# A nanobody against UPF0235 protein CMH53_03495

The target, UPF0235 protein CMH53_03495 from a Myxococcales bacterium: MDLNDQWACVRPSAEGVVVSIRLQPNARRSGVKGFWQQSIRIAVGAPPIEGRANTALLSWLSTQLDVPKNEIRWVRGQHSRDKRLWLPISQRVFIERIRSLLGS

The starting nanobody: DVQLVESGGGVVQPGGSLRLSCVASGYTSFLILMGWYRQAPGKEREKVAHIITESRINYADSAKGRFTISRDESKNTVYLQMNSLRPEDTAAYYCRALDAETDRYYWGQGTLVTVSS

Folding the sequences together gives this model.
């Protein structure tokens, strides 16, 4: 994968995608904040306490990408700001939805 | 290092049933996709079934209606319930898992299933 490609944060795997996310808790508003290294930066309003930020992230992804929350899987980083999640959507759908959010 | 260990193979009469198990260990990330493959003598290894989530399961045509794949994510274990077994199901059965962190597939060493009258 090209390290300078802004979409290095998402790759096809297991009939879905694996997405690398840099989580920013305590934001005033949830949303995509751009890219950082090989990750997409996502902010959530919840504090990083007792899994609240993780719950907010899953809820936000479920809503924005139209995927059932219970179909999302933690691949790695459940206890880290650097998250890897599996989502049951295509890479194309992921890119289209995130691009729309960035253009808003 | 990911290690997969199959069990539950054996000798059974046609029409019988067997339940295969595959236990994963040594993983550092969740094994998103797990599945069963088989290889009969003189034939190429072929997919039997795979599972990602309970609602995302795929079967080969030869397995549909007779075999059921399931998993226990908390034990990192995948199962294959095989019913109505036929002599043509005789094969070595292999567990496969995908480590989505590295995009590497891992295989077990296999468990032998023999269906004979």
């Amino acid at each position: 994968m090209d390290l300078n490609d802004q979409w290095a944060c998402v790759r096809p795997s297991a009939e879905g995608v694996v997405v690398s996310i840099r989580l920013q808790p305590n934001a005033r508003r949830s949303g995509v904040k751009g890219f950082w290294q090989q990750s997409i930066r996502i902010a959530v309003g919840a504090p990083p306490i007792e899994g609240r930020a993780n719950t907010a992230l899953l809820s936000w992804l479920s809503t924005q990408l139209d995927v059932p929350k219970n179909e999302i899987r933690w691949v790695r980083g459940q206890h880290s700001r650097d998250k890897r999640l599996w989502l049951p959507i295509s890479q194309r759908v992921f890119i289209e939805r995130i691009r729309s959010l960035l253009g808003s | 290092d990911v290690q997969l260990v199959e069990s539950g193979g054996g000798v059974v009469q046609p029409g019988g049933s067997l339940r295969l198990s595959c236990v994963a260990s040594g993983y550092t990330s969740f094994l998103i996709l797990m599945g069963w493959y088989r290889q009969a003598p003189g034939k190429e290894r072929e997919k039997v079934a795979h599972i990602i989530t309970e609602s995302r399961i795929n079967y080969a045509d030869s397995a549909k209606g007779r075999f059921t794949i399931s998993r226990d994510e908390s034990k990192n274990t995948v199962y294959l319930q095989m019913n109505s077994l036929r002599p043509e199901d005789t094969a070595a059965y292999y567990c496969r898992a995908l480590d989505a962190e590295t995009d590497r597939y891992y295989w077990g060493q296999g468990t032998l299933v023999t269906v004979s009258s």

The site spans several target strands and their neighboring loops. Its nonpolar surface includes A14, V18, W74, V75 and W86, and its charged residues include R11, E15, E71, R73, R76 and R84. The nanobody approaches with all three CDR loops and is numbered sequentially, without an antibody scheme.

All structures and binding outcomes here are computed predictions, and none comes from an assay. Each candidate is made from the working design, the best so far, and compared with it.

## The CDR loops across the site

The first candidate, F30S/L98H/D103E, is favored by the calculation. In CDR1, F30 lay against target R73 and made a backbone hydrogen bond with V75, whereas S30 simply rests on V75. In CDR3, H98 touches target A14 as leucine did. E103 keeps the aspartate's salt bridge to target R11, packs against that arginine and adds a hydrogen bond to S13, plausibly through its extra methylene of reach. No single substitution can be credited yet, and all three enter the working design.

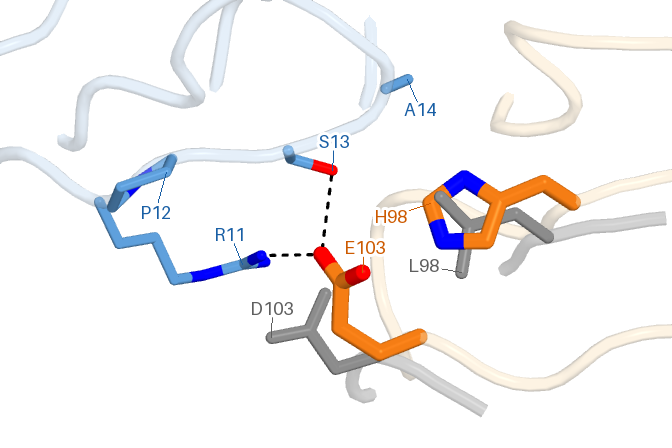
Binder substitutions D103E and L98H beside target R11, P12, S13 and A14, with old side chains gray, new ones orange and target residues blue. Throughout, dashed lines are the polar contacts of just the one model drawn; a bond that most other predictions lack is treated as absent in the text.

I52N/R56M/H98I is strongly disfavored. The model cannot place this candidate reliably, so its contacts are unknown. In the working design, CDR2 residue I52 covers target E15 and W86, R56 pairs with target E71 and lies against P88, and H98 meets A14. A polar group against the tryptophan and the loss of a charge pair are both plausible costs, but they cannot be separated from the change at 98.

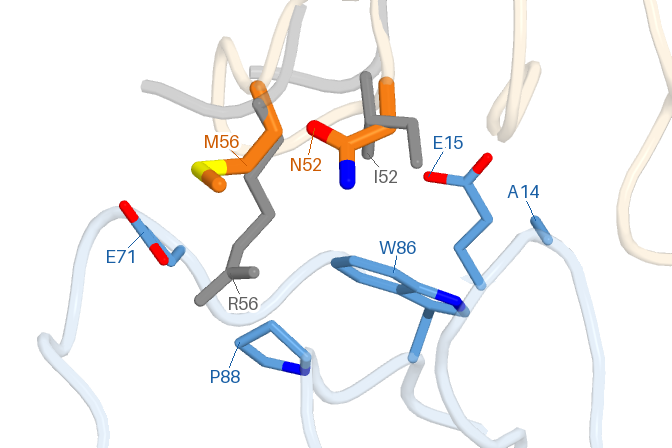
I52N and R56M, overlaid on the earlier design's pose, with target A14, E15, E71, W86 and P88.

The calculation also disfavors I52V/S55T/E103D, though less severely. The shorter V52 still reaches target W86 but leaves E15. T55 preserves the serine's hydrogen bond to target E71. D103 retains the salt bridge to target R11 while giving up the packing on it and the bond to S13. Either shortened side chain could explain the decline, and the working design stands.

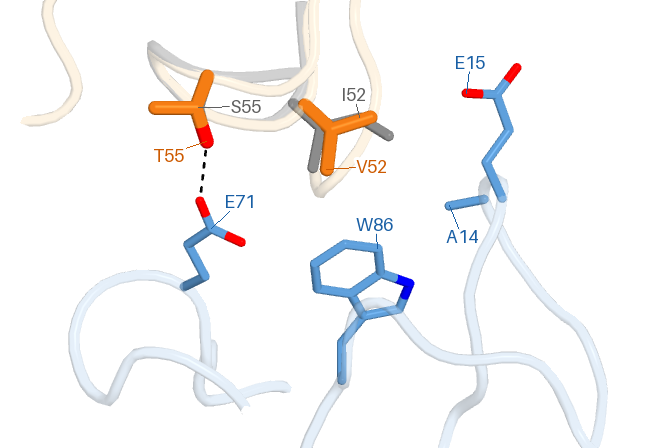
I52V and S55T near target A14, E15, E71 and W86.

S30K/I52F/E103R is disfavored by a large margin. K30 touches target V75 as serine did, and F52 adds contact with target A14 and a backbone hydrogen bond to R73. R103, however, trades the bonds to target R11 and S13 for one to the P12 backbone, and binder A100 loses its backbone bond to R11. Putting a positive charge near an arginine is a likely liability, although the other substitutions may contribute.

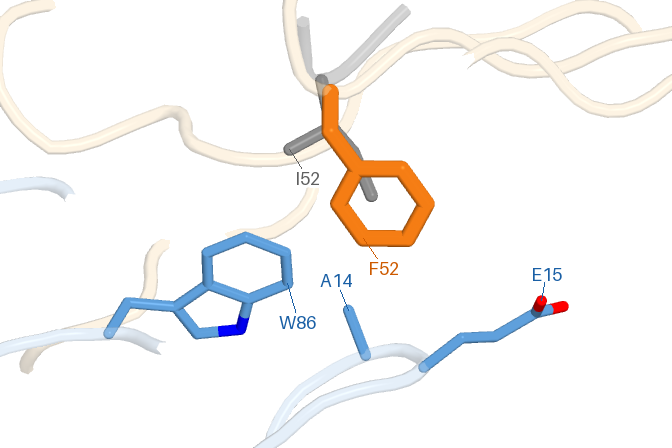
I52F with target A14, E15 and W86.

## The surface around target A14 and V75

With I32L, the calculation shows no clear preference. In CDR1, I32 lies across target A14, R73, V75 and W86, while leucine keeps only R73 and W86. Elsewhere, binder T53 gains contact with target R73, binder E101 forms a backbone hydrogen bond to R11, and binder H98 leaves A14. The gains may offset the losses, and isoleucine stays.

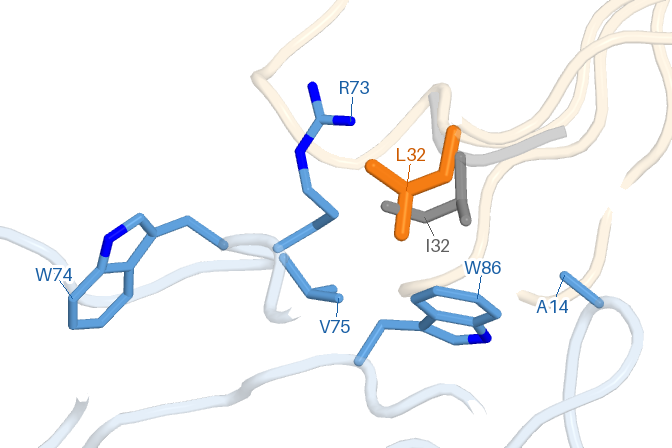
I32L among target A14, R73, W74, V75 and W86.

H98L, which restores the starting residue, is disfavored. Both side chains pack on target A14, and binder T53 and E101 even gain contacts, so the contacts do not explain the result. This isolated reversal does suggest that histidine contributed to the first candidate's advantage, and H98 is retained.

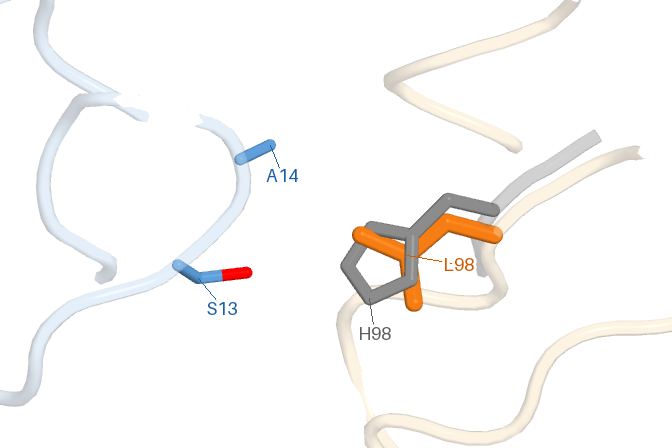
H98L beside target S13 and A14.

S29M is favored by the calculation. The CDR1 serine only grazed target W74 and V75, whereas methionine settles against both and extends to Q78. Binder Y27 gains a hydrogen bond to the target V75 backbone. Binder E101 takes over from A100 against V75 and gains a backbone bond to R11. A long, flexible, nonpolar side chain appears to cover surface that serine left unused. M29 joins the working design.

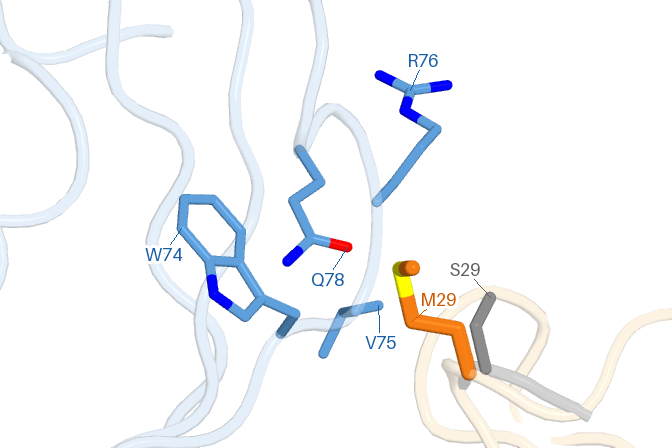
S29M against target W74, V75, R76 and Q78.

The combination M29L/H98L/E103W is disfavored. L29 holds target W74 and V75 but falls short of Q78, and L98 remains on A14. W103 packs on target S13 and hydrogen-bonds to it and to the P12 backbone, but cannot form the salt bridge to R11. The backbone bond from binder A100 shifts from R11 to S13. Since H98L has already proved costly alone, the individual effects of the other two remain uncertain.

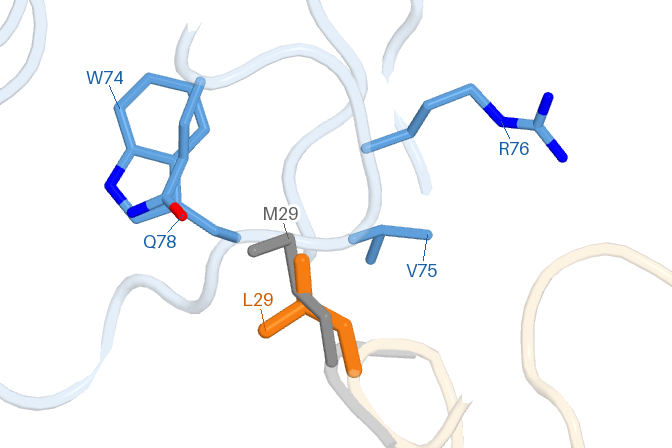
M29L with target W74, V75, R76 and Q78.

For I32D/R56L/H98L, the calculation is strongly unfavorable and yields no dependable arrangement of the complex. Aspartate would bring a charge to the largely nonpolar patch that I32 covers, including target A14, V75 and W86. L56 cannot pair with target E71, and L98 repeats a disfavored substitution. Any of these could contribute, and none is carried forward.

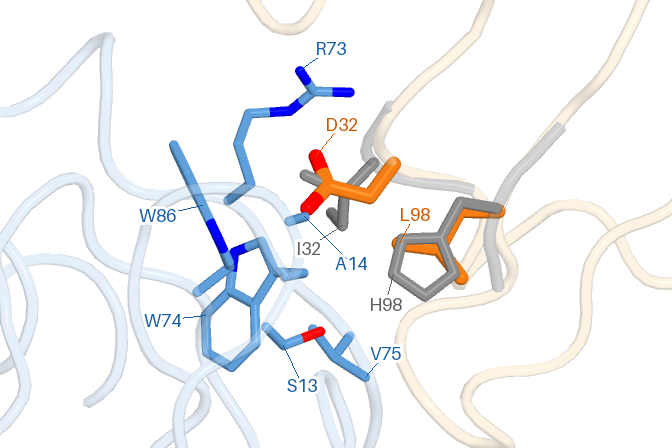
I32D and H98L, overlaid on the earlier design's pose, with target S13, A14, R73, W74, V75 and W86.

## Target R11 to E15, and the helix at E71

E103L is strongly disfavored by the calculation. Glutamate bonded to both target R11 and S13, while leucine scarcely reaches that stretch. Binder H98 picks up a hydrogen bond to S13 and A100 regains V75, but binder M29 and I32 slip off V75, and I32 also leaves A14. As a lone substitution, this is direct evidence for keeping E103. Its carboxylate seems to anchor CDR3 in a way that also steadies CDR1.

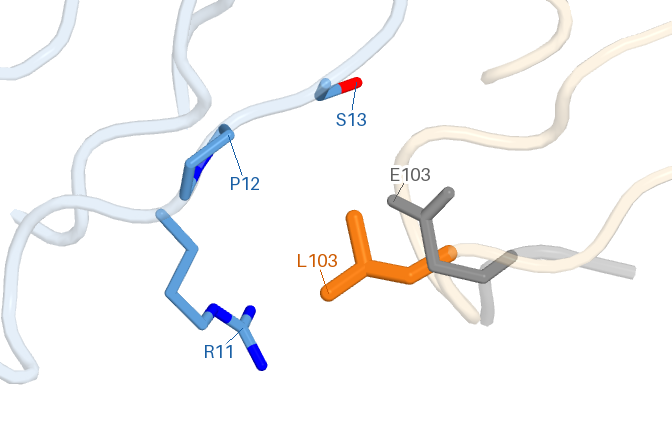
E103L beside target R11, P12 and S13.

The calculation disfavors H98F. The phenyl ring packs on target A14 as the imidazole did, but binder L33 loses A14, and binder E101 loses V75 and its backbone bond to R11. Binder A100 gains contact with V75. With both leucine and phenylalanine trailing histidine, the position may suit a compact polar ring better than a purely nonpolar group. H98 stays.

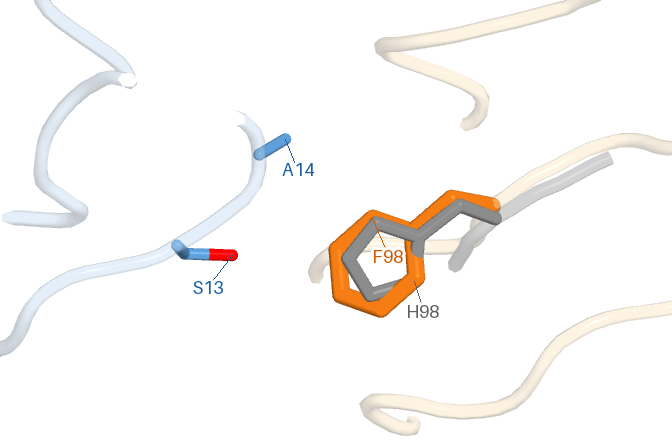
H98F next to target S13 and A14.

S55G/R56H/E103A is heavily disfavored. G55 lacks the hydroxyl that bonded to target E71. H56 still lies against target P88 and touches E71, but offers it a hydrogen bond in place of a salt bridge. A103 has no lasting contact with the target. Charge pairs are thus removed from both CDR2 and CDR3, and the result with E103L makes position 103 a likely source of the loss.

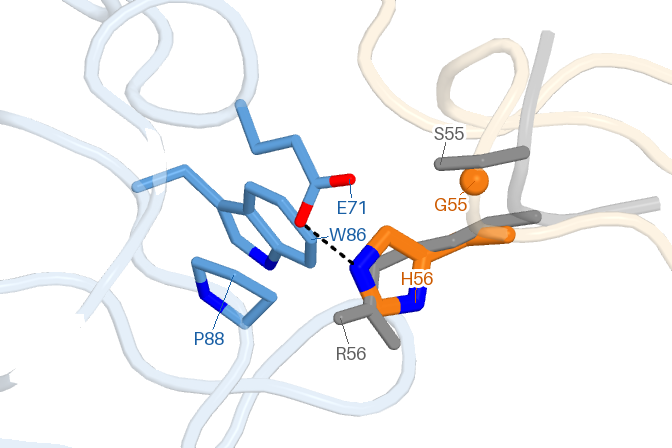
R56H and S55G near target E71, W86 and P88.

Taken alone, S55G is neither favored nor disfavored to any clear degree. The hydrogen bond to target E71 disappears and glycine hardly meets that residue. The bond seems dispensable, perhaps because binder R56 still engages the same carboxylate. The preceding candidate's loss therefore probably lies with R56H, E103A or both. The working design keeps S55.

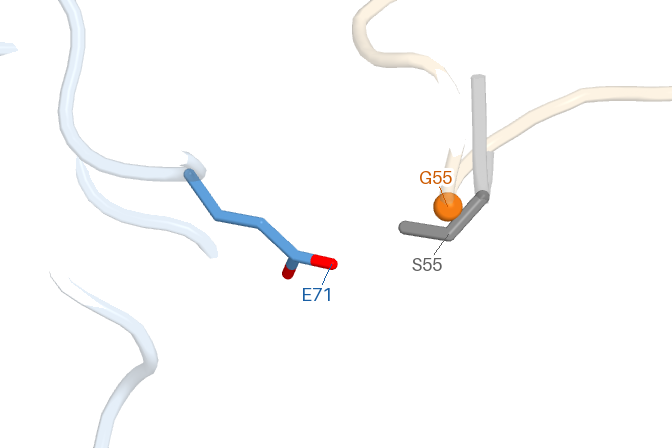
S55G beside target E71.

L33M leaves the calculated outcome essentially unchanged. Methionine preserves this CDR1 position's contact with target A14 and extends to E15. Brushing a charged loop residue probably adds little nonpolar burial, so a wider contact need not bring an advantage. L33 remains.

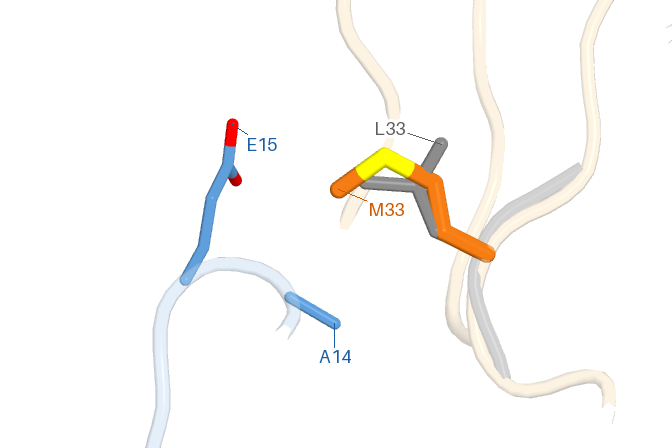
L33M with target A14 and E15.

## CDR3 against the target strands

The calculation favors A100V. Alanine contributed a backbone hydrogen bond to target R11. Valine keeps that bond and adds packing against target S13, V18 and V75, although binder E101 loses its own backbone bond to R11. The added methyl groups appear to fill a small, mostly nonpolar hollow between the strands. V100 is carried into the working design.

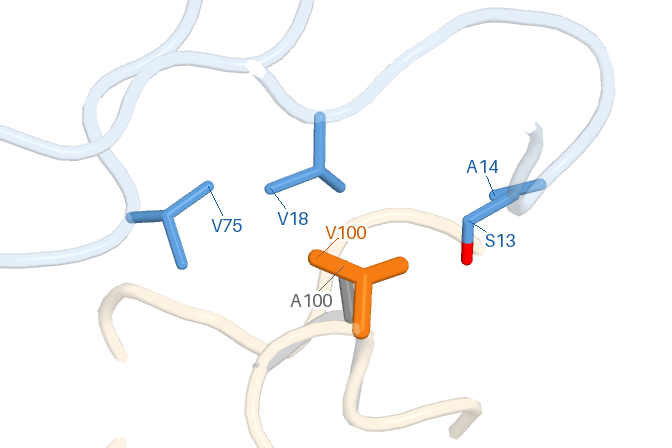
A100V among target S13, A14, V18 and V75.

V100I is disfavored by the calculation. Isoleucine keeps all of the valine's contacts and also reaches target W86, but binder I32 loses its contact with A14. The extra carbon may overfill the hollow and disturb the neighboring CDR1 packing. With alanine apparently too small and isoleucine too large, valine is retained.

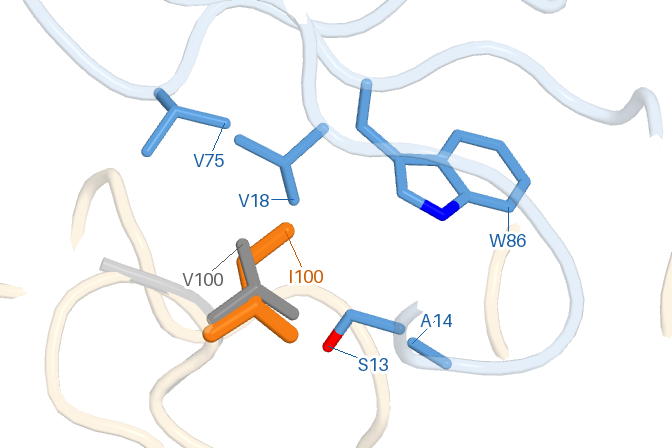
V100I among target S13, A14, V18, V75 and W86.

## The interface as a whole

The best design overall carries S29M/F30S/L98H/A100V/D103E. The calculation strongly favors it over the starting nanobody and models its interface with confidence.

Its sequence: DVQLVESGGGVVQPGGSLRLSCVASGYTMSLILMGWYRQAPGKEREKVAHIITESRINYADSAKGRFTISRDESKNTVYLQMNSLRPEDTAAYYCRAHDVETERYYWGQGTLVTVSS

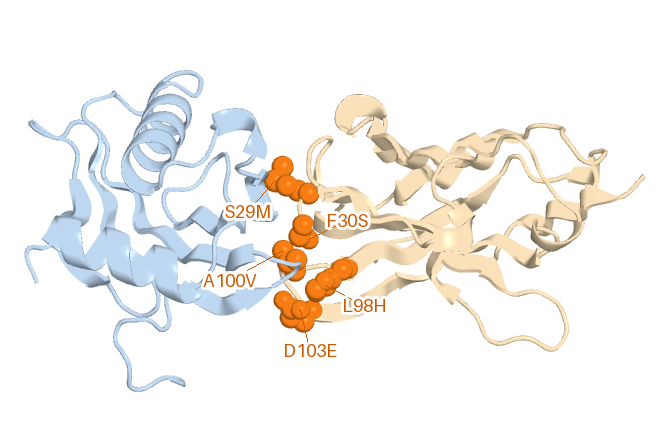
The whole final complex, with the target pale blue, the binder pale orange and side chains that differ from the start shown as orange spheres.

The predictions favor a binder that combines closely fitted nonpolar packing with complementary charges. The clearest requirement is at binder position 103, where glutamate engages target R11 and S13. Position 100 prefers valine against target S13, V18 and V75, and position 29 prefers methionine to serine over W74 and V75. Position 98 does best with histidine beside A14, for reasons the contacts leave unclear.

Binder I32 and I52 cover the surface around target W86. Binder R56 pairs with target E71, E101 with target R76 and R84, and framework E73 with target R73, while binder H50 hydrogen-bonds to E15. These contacts persist from the start, but the evidence for them is weaker: positions 52 and 56 change only in combinations, and 50, 73 and 101 are never varied. Leucine at 32, methionine at 33 and glycine at 55 are each tolerated without a clear gain.

The predictions argue against losing the carboxylate at 103, placing leucine or phenylalanine at 98, or enlarging valine to isoleucine at 100. More tentatively, they discourage charged or polar side chains at 32 and 52 and the removal of the positive charge at 56. Added bulk is favored where it appears to fill open space while preserving the neighboring packing and charge pairs.